Designing a minibinder against a GA module-containing protein

Our target was a GA module-containing protein from Mycoplasmopsis pullorum, or possibly one domain of it. The site was a largely helical surface near its N-terminus, together with a loop farther along the chain, and the binder was 73 residues long.

Target sequence: ALDASQIAAKASEVENEINTLDTAINQLDGKKQALRDEINAYSAELIADKQPYLDKIEQLDRVNPNQTQADAILKEAFDAAKDKAKEIVNGLTNLSEADKNSFNTQLESANKGTSQSPDSELNTIIANAKAAD

Starting binder: MMSLDEKVRLLLSIREDVRSLRRDVEALGPEDGEAKAYLMAVVRMFNRKLKIARLRLQALGAEIEPSPEELAN

At the outset, two binder helices lay along a strip of greasy target residues, including Ile7, Val14, Ile18, Leu21, Ile25 and Leu28, bordered by the charged Lys10, Glu17 and Asp29. The binder's N-terminus sat near the target's loop at Asp61 and Arg62.

Every structure and every effect on binding that I describe came from a computational prediction, and none from a laboratory measurement. At each step, a script made one mutation in the baseline, meaning the best design so far.

1. We began with L4F, which seemed to leave predicted affinity about where it was. Leu4, at the start of the binder's first helix, had rested against the target's Asp61 and Arg62. Phenylalanine kept that contact and also reached the target's Leu28, but the extra reach brought no clear benefit, and the baseline stayed.

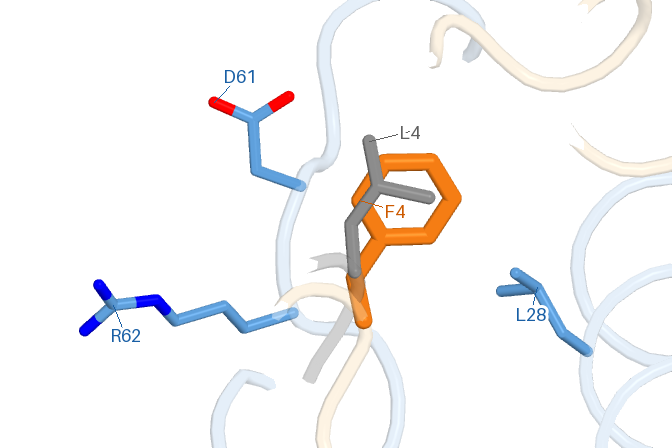
L4F beside the target's Leu28, Asp61 and Arg62, with the old side chain gray, the new one orange and target residues blue. Each close-up shows one of several predicted models, with close polar atoms joined by dashes; the discussion ignores those that don't recur across predictions.

2. Bearing R56K, the binder was predicted to bind with much the same strength. Arg56, in the second helix, had lain against the target's Ile25, hydrogen-bonded to its Asn26 and formed a salt bridge with its Asp29. Lysine retained only the Ile25 contact, which suggested that those particular polar bonds were dispensable. Arginine stayed.

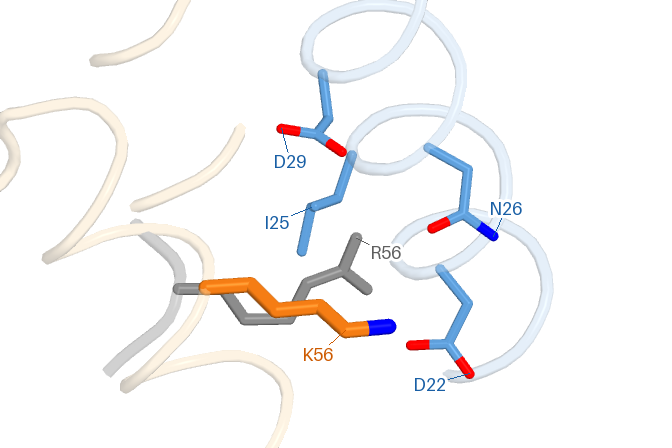
R56K with the target's Asp22, Ile25, Asn26 and Asp29.

3. My read on L10F, from the prediction, was a gain in affinity. Leu10, in the first helix, had touched only the target's Leu21, whereas the phenylalanine also covered its Glu17 and Thr20. The broad ring probably buried more of this surface. Elsewhere, the binder's Leu4 gained a backbone hydrogen bond to the target's Asp61, while its Met2 eased off the target's Ala24. This became the baseline.

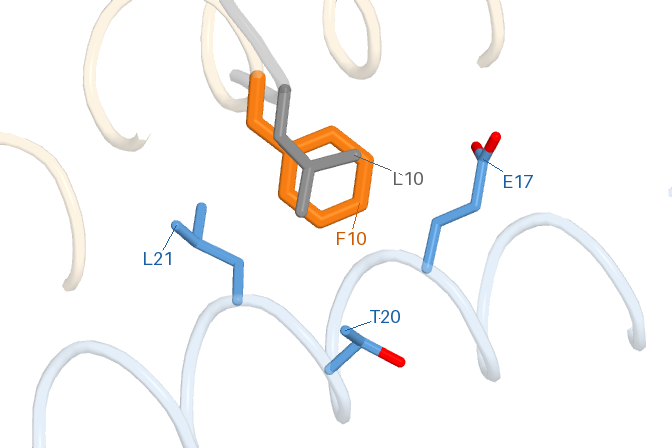
L10F with the target's Glu17, Thr20 and Leu21.

4. If G61Y was made, the binder was expected to bind worse. The backbone of Gly61, in a binder loop, had hydrogen-bonded to the target's Arg62, and tyrosine replaced that bond with packing. The binder's Leu4 and Asp5 also lost backbone bonds to that arginine, and its Ser3 left the target's Val63. Glycine's small size and flexibility may have let these segments fit together, and it was kept.

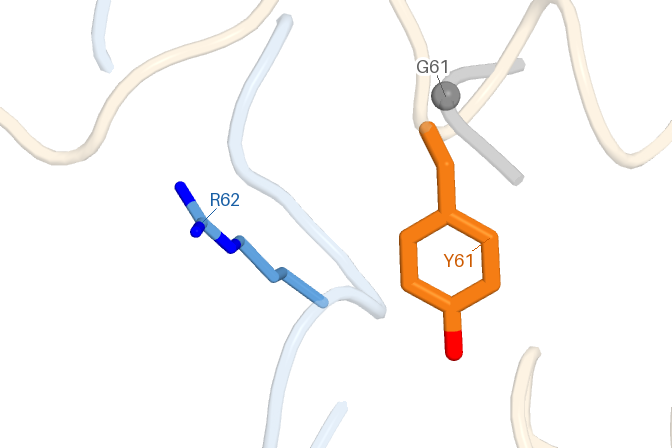
G61Y next to the target's Arg62.

5. The F10P variant was predicted to associate less readily than the baseline. Where the ring had spanned the target's Glu17, Thr20 and Leu21, proline only grazed Leu21. Proline also lacks the backbone hydrogen that a helix needs, so it may have cost both surface and shape. The binder's Ser3 lost hold of the target's Val63, and new contacts from its Leu60 to the target's Lys32 did not compensate. Phe10 remained.

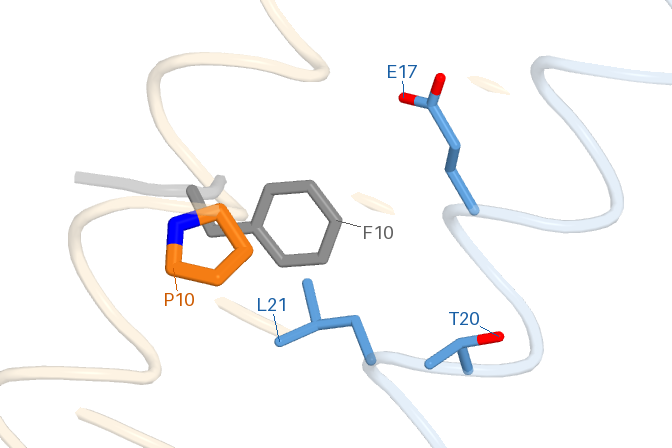
F10P with the target's Glu17, Thr20 and Leu21.

6. The computed effect of I14T on binding was unfavorable. Ile14, in the first helix, had nestled among the target's Glu17, Ile18 and Leu21. The smaller, more polar threonine gave up that packing for a hydrogen bond to Glu17. I inferred that the bond was poor payment for uncovering a hydrophobic patch. Isoleucine stayed.

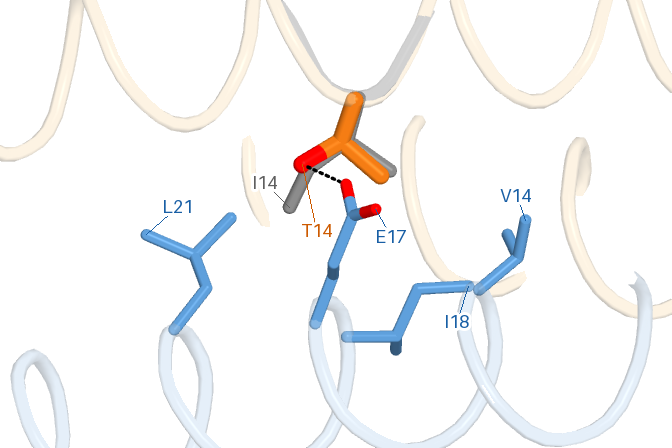
I14T among the target's Val14, Glu17, Ile18 and Leu21.

7. R22K appeared to leave modelled affinity roughly unchanged. Neither arginine nor lysine at this first-helix position made a lasting contact with the target. Exchanging one positive side chain for another away from the interface presumably gave the target little to notice, and the baseline stood.

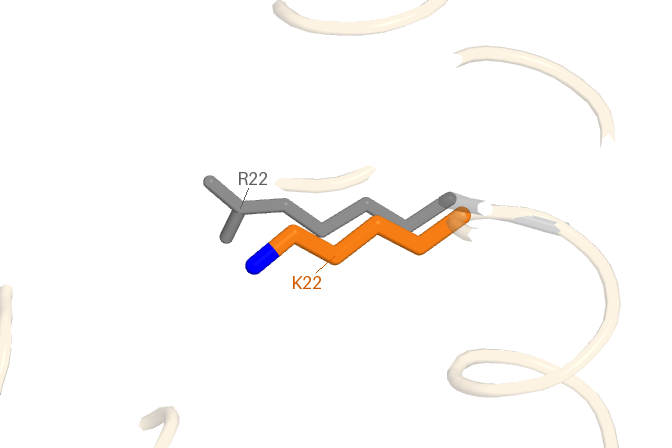
R22K, with no target residue near enough to be drawn.

8. Carrying F46I, the binder was predicted to bind less strongly. Phe46, in the second helix, had stretched across the target's Ala11, Val14, Glu15 and Ile18, and isoleucine reached only Val14 and Ile18. Since both side chains are hydrophobic, the difference probably lay in the ring's size and shape. We kept Phe46.

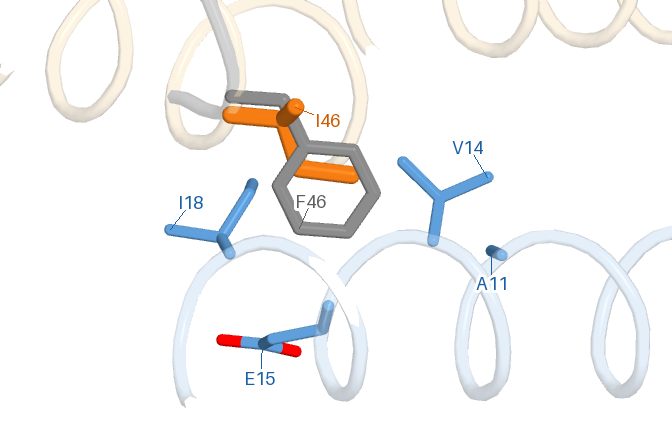
F46I facing the target's Ala11, Val14, Glu15 and Ile18.

9. For D32Y, I read the prediction as probably no real difference. Asp32, in the loop between the binder's helices, had just brushed the target's Ala4, and tyrosine settled against it properly. Covering a small side chain at the rim of the site apparently counted for little, so the mutation was not carried forward.

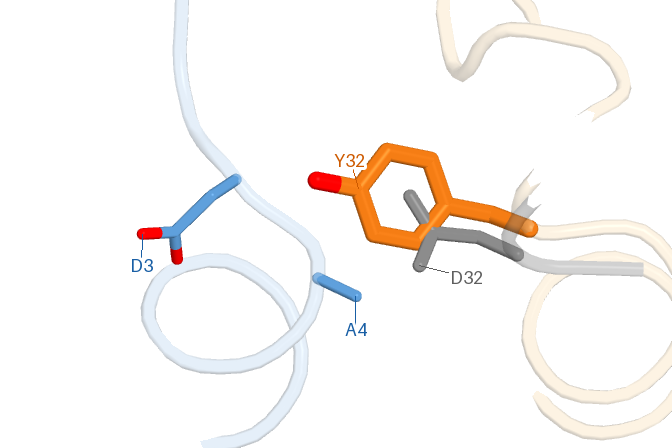
D32Y near the target's Asp3 and Ala4.

10. When L4F was made again, now alongside Phe10, the binder was expected to bind worse. In this baseline, Leu4 lay against the target's Arg62 and made backbone hydrogen bonds to its Asp61 and Arg62. Phenylalanine lost these and touched the target's Leu28 instead, while the binder's Ser3 came away from the target's Val63 and Pro65. The ring tolerated in step 1 may now have had a closer fit to disturb. Leucine stayed.

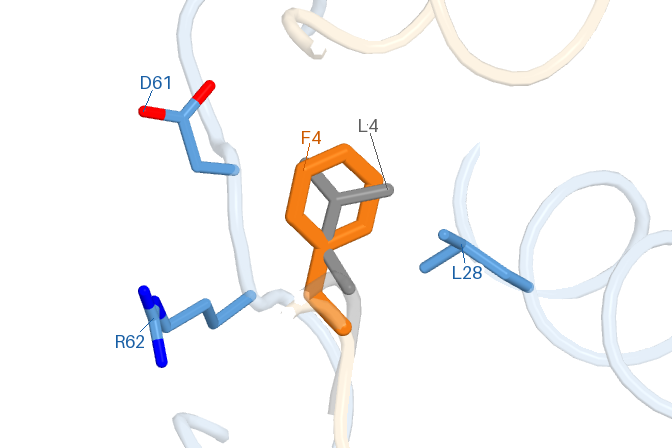
L4F with the target's Leu28, Asp61 and Arg62, the old binder laid onto the new pose.

11. The D24I variant was modelled as associating about as readily as the baseline. Asp24, in the first helix, had touched the target's Ile7 and formed a salt bridge with its Lys10. Isoleucine packed against the target's Leu2 and Ile7, but the bridge went, as did a hydrogen bond from the binder's Ser20 to Lys10. The hydrophobic gain may have balanced the polar loss, and the baseline held.

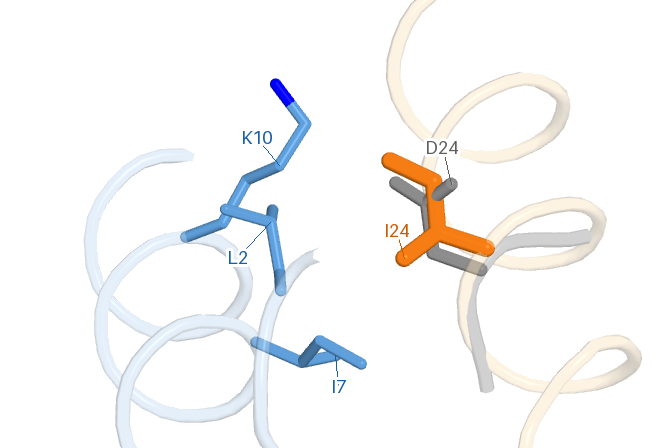
D24I with the target's Leu2, Ile7 and Lys10.

12. A53P had an unfavorable predicted effect. Ala53, in the second helix, had sat lightly against the target's Leu21, Asp22 and Ile25. Proline pressed on Leu21, and the binder's Lys49 gained a salt bridge with the target's Glu15, but its Ser3 and Leu4 lost hydrogen bonds to the target's loop. Proline may have bent the helix and shifted the fit. Alanine was retained.

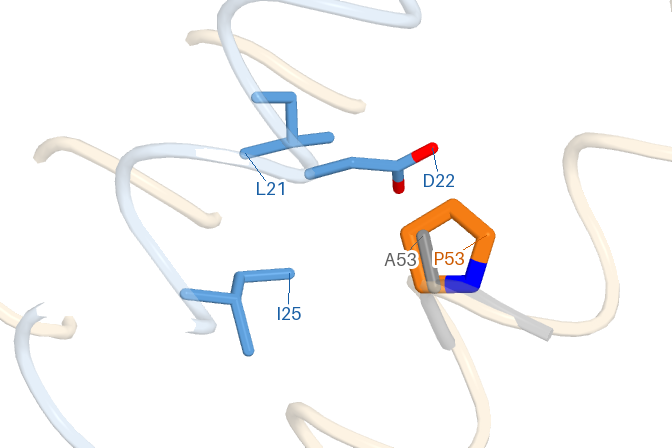
A53P opposite the target's Leu21, Asp22 and Ile25.

13. R56L seemed to lower computed affinity. Like lysine in step 2, leucine kept the contact with the target's Ile25 and lost the bonds to its Asn26 and Asp29, so those losses alone could not explain the result. Lysine, however, had preserved a long, positive side chain, which may suit the acidic surroundings even without a steady salt bridge. The binder's Ser3 also slipped off the target's loop. Arg56 stayed.

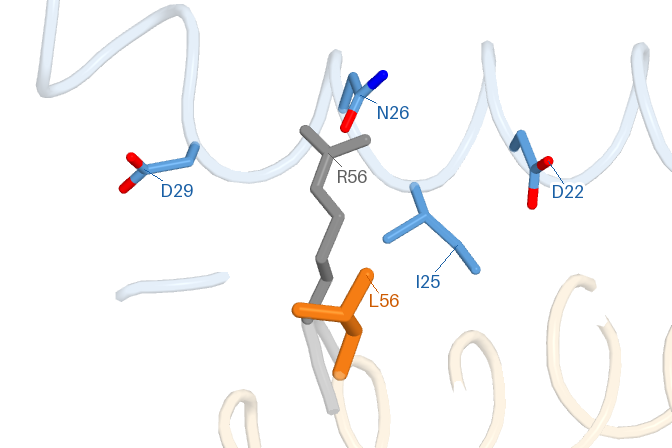
R56L with the target's Asp22, Ile25, Asn26 and Asp29.

14. With D17F, the binder was predicted to bind less strongly. Asp17, in the first helix, had sat close to the like charge of the target's Glu17. Phenylalanine removed that pairing and lay against the target's Lys10, Glu13, Val14 and Glu17, while the binder's Ser3 lost touch with the target's Pro65. These contacts did not readily explain the decline, though a ring may be a poor match for such charged neighbors. Aspartate remained.

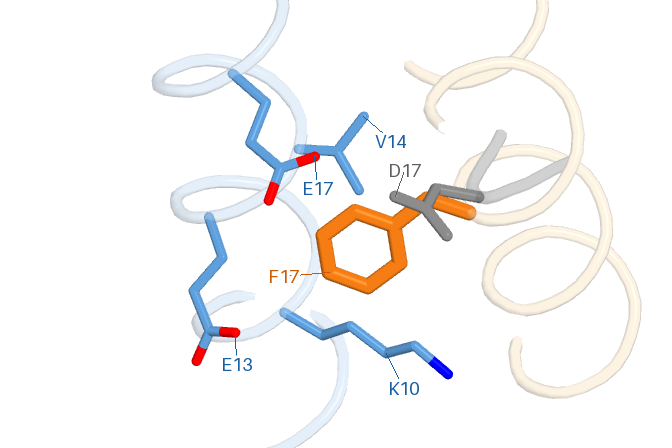
D17F among the target's Lys10, Glu13, Val14 and Glu17.

15. My reading of the prediction for K7L was a probable gain in affinity. Lys7, in the first helix, had lain across the target's Leu21, Ala24, Ile25 and Leu28, an entirely nonpolar patch. Leucine kept all but Leu21, and likely fitted better because it brought no charge there. The N-terminus also gained contacts, with the binder's Met1, Ser3 and Leu4 meeting the target's Lys31, Asn64 and Leu28, respectively. This became the baseline.

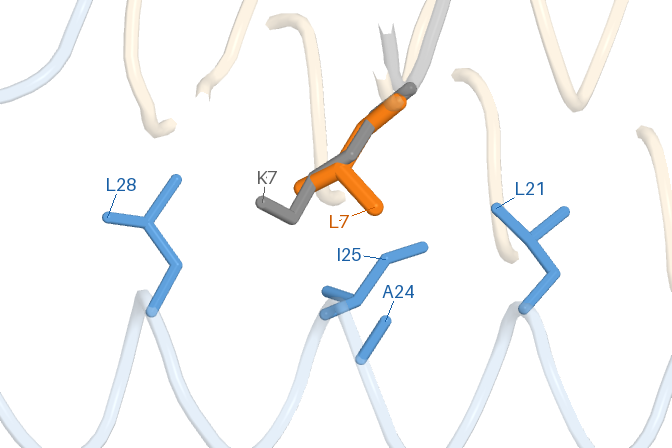
K7L against the target's Leu21, Ala24, Ile25 and Leu28.

16. Once M2E was made, the binder was expected to bind far worse. Met2, in the N-terminal tail, had only skimmed the target's Ala24, Leu28 and Pro65, and glutamate made no steady contact. The binder's Met1, however, also lost its hold on the target's Gln27, Leu28 and Lys31. A charge beside this nonpolar patch may have pulled the tail away, so that a lightly engaged residue mattered through its neighbor. Met2 was kept.

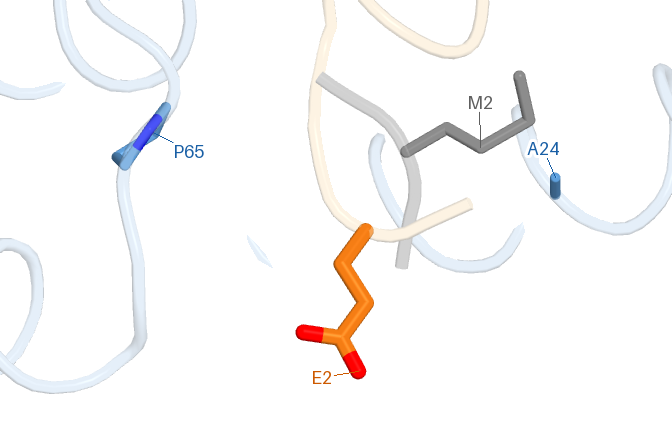
M2E near the target's Ala24 and Pro65.

The best design overall came from step 15 and carried K7L/L10F. It was predicted to bind far better than the starting design, with a confidently modelled interface.

Final binder: MMSLDELVRFLLSIREDVRSLRRDVEALGPEDGEAKAYLMAVVRMFNRKLKIARLRLQALGAEIEPSPEELAN

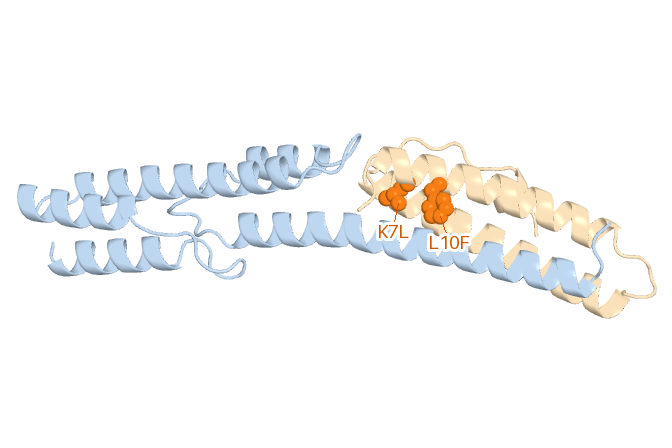
The final complex, with the target pale blue, the binder pale orange and the side chains that differ from the start as orange spheres.

So what did this target want? The predictions favored hydrophobic side chains of the right shape along its helix. On the binder, that meant leucine at 7 against the target's Ala24, Ile25 and Leu28, phenylalanine at 10 and isoleucine at 14 around the target's Leu21, and phenylalanine at 46 over its Val14 and Ile18. At binder position 56, near the target's Asp29, they favored arginine or lysine over leucine.

They also favored a close fit to the target's loop from Asp61 to Pro65, made by the binder's Ser3, Leu4, Asp5 and Gly61, with both N-terminal methionines retained. Binder positions 22, 24 and 32 tolerated the replacements tried. The changes they disfavored were proline within the helices, smaller side chains at 14 or 46, glutamate at 2, and aromatic rings at 17, at 61 and, once Phe10 was present, at 4. Extra contact alone was no guarantee of better predicted binding.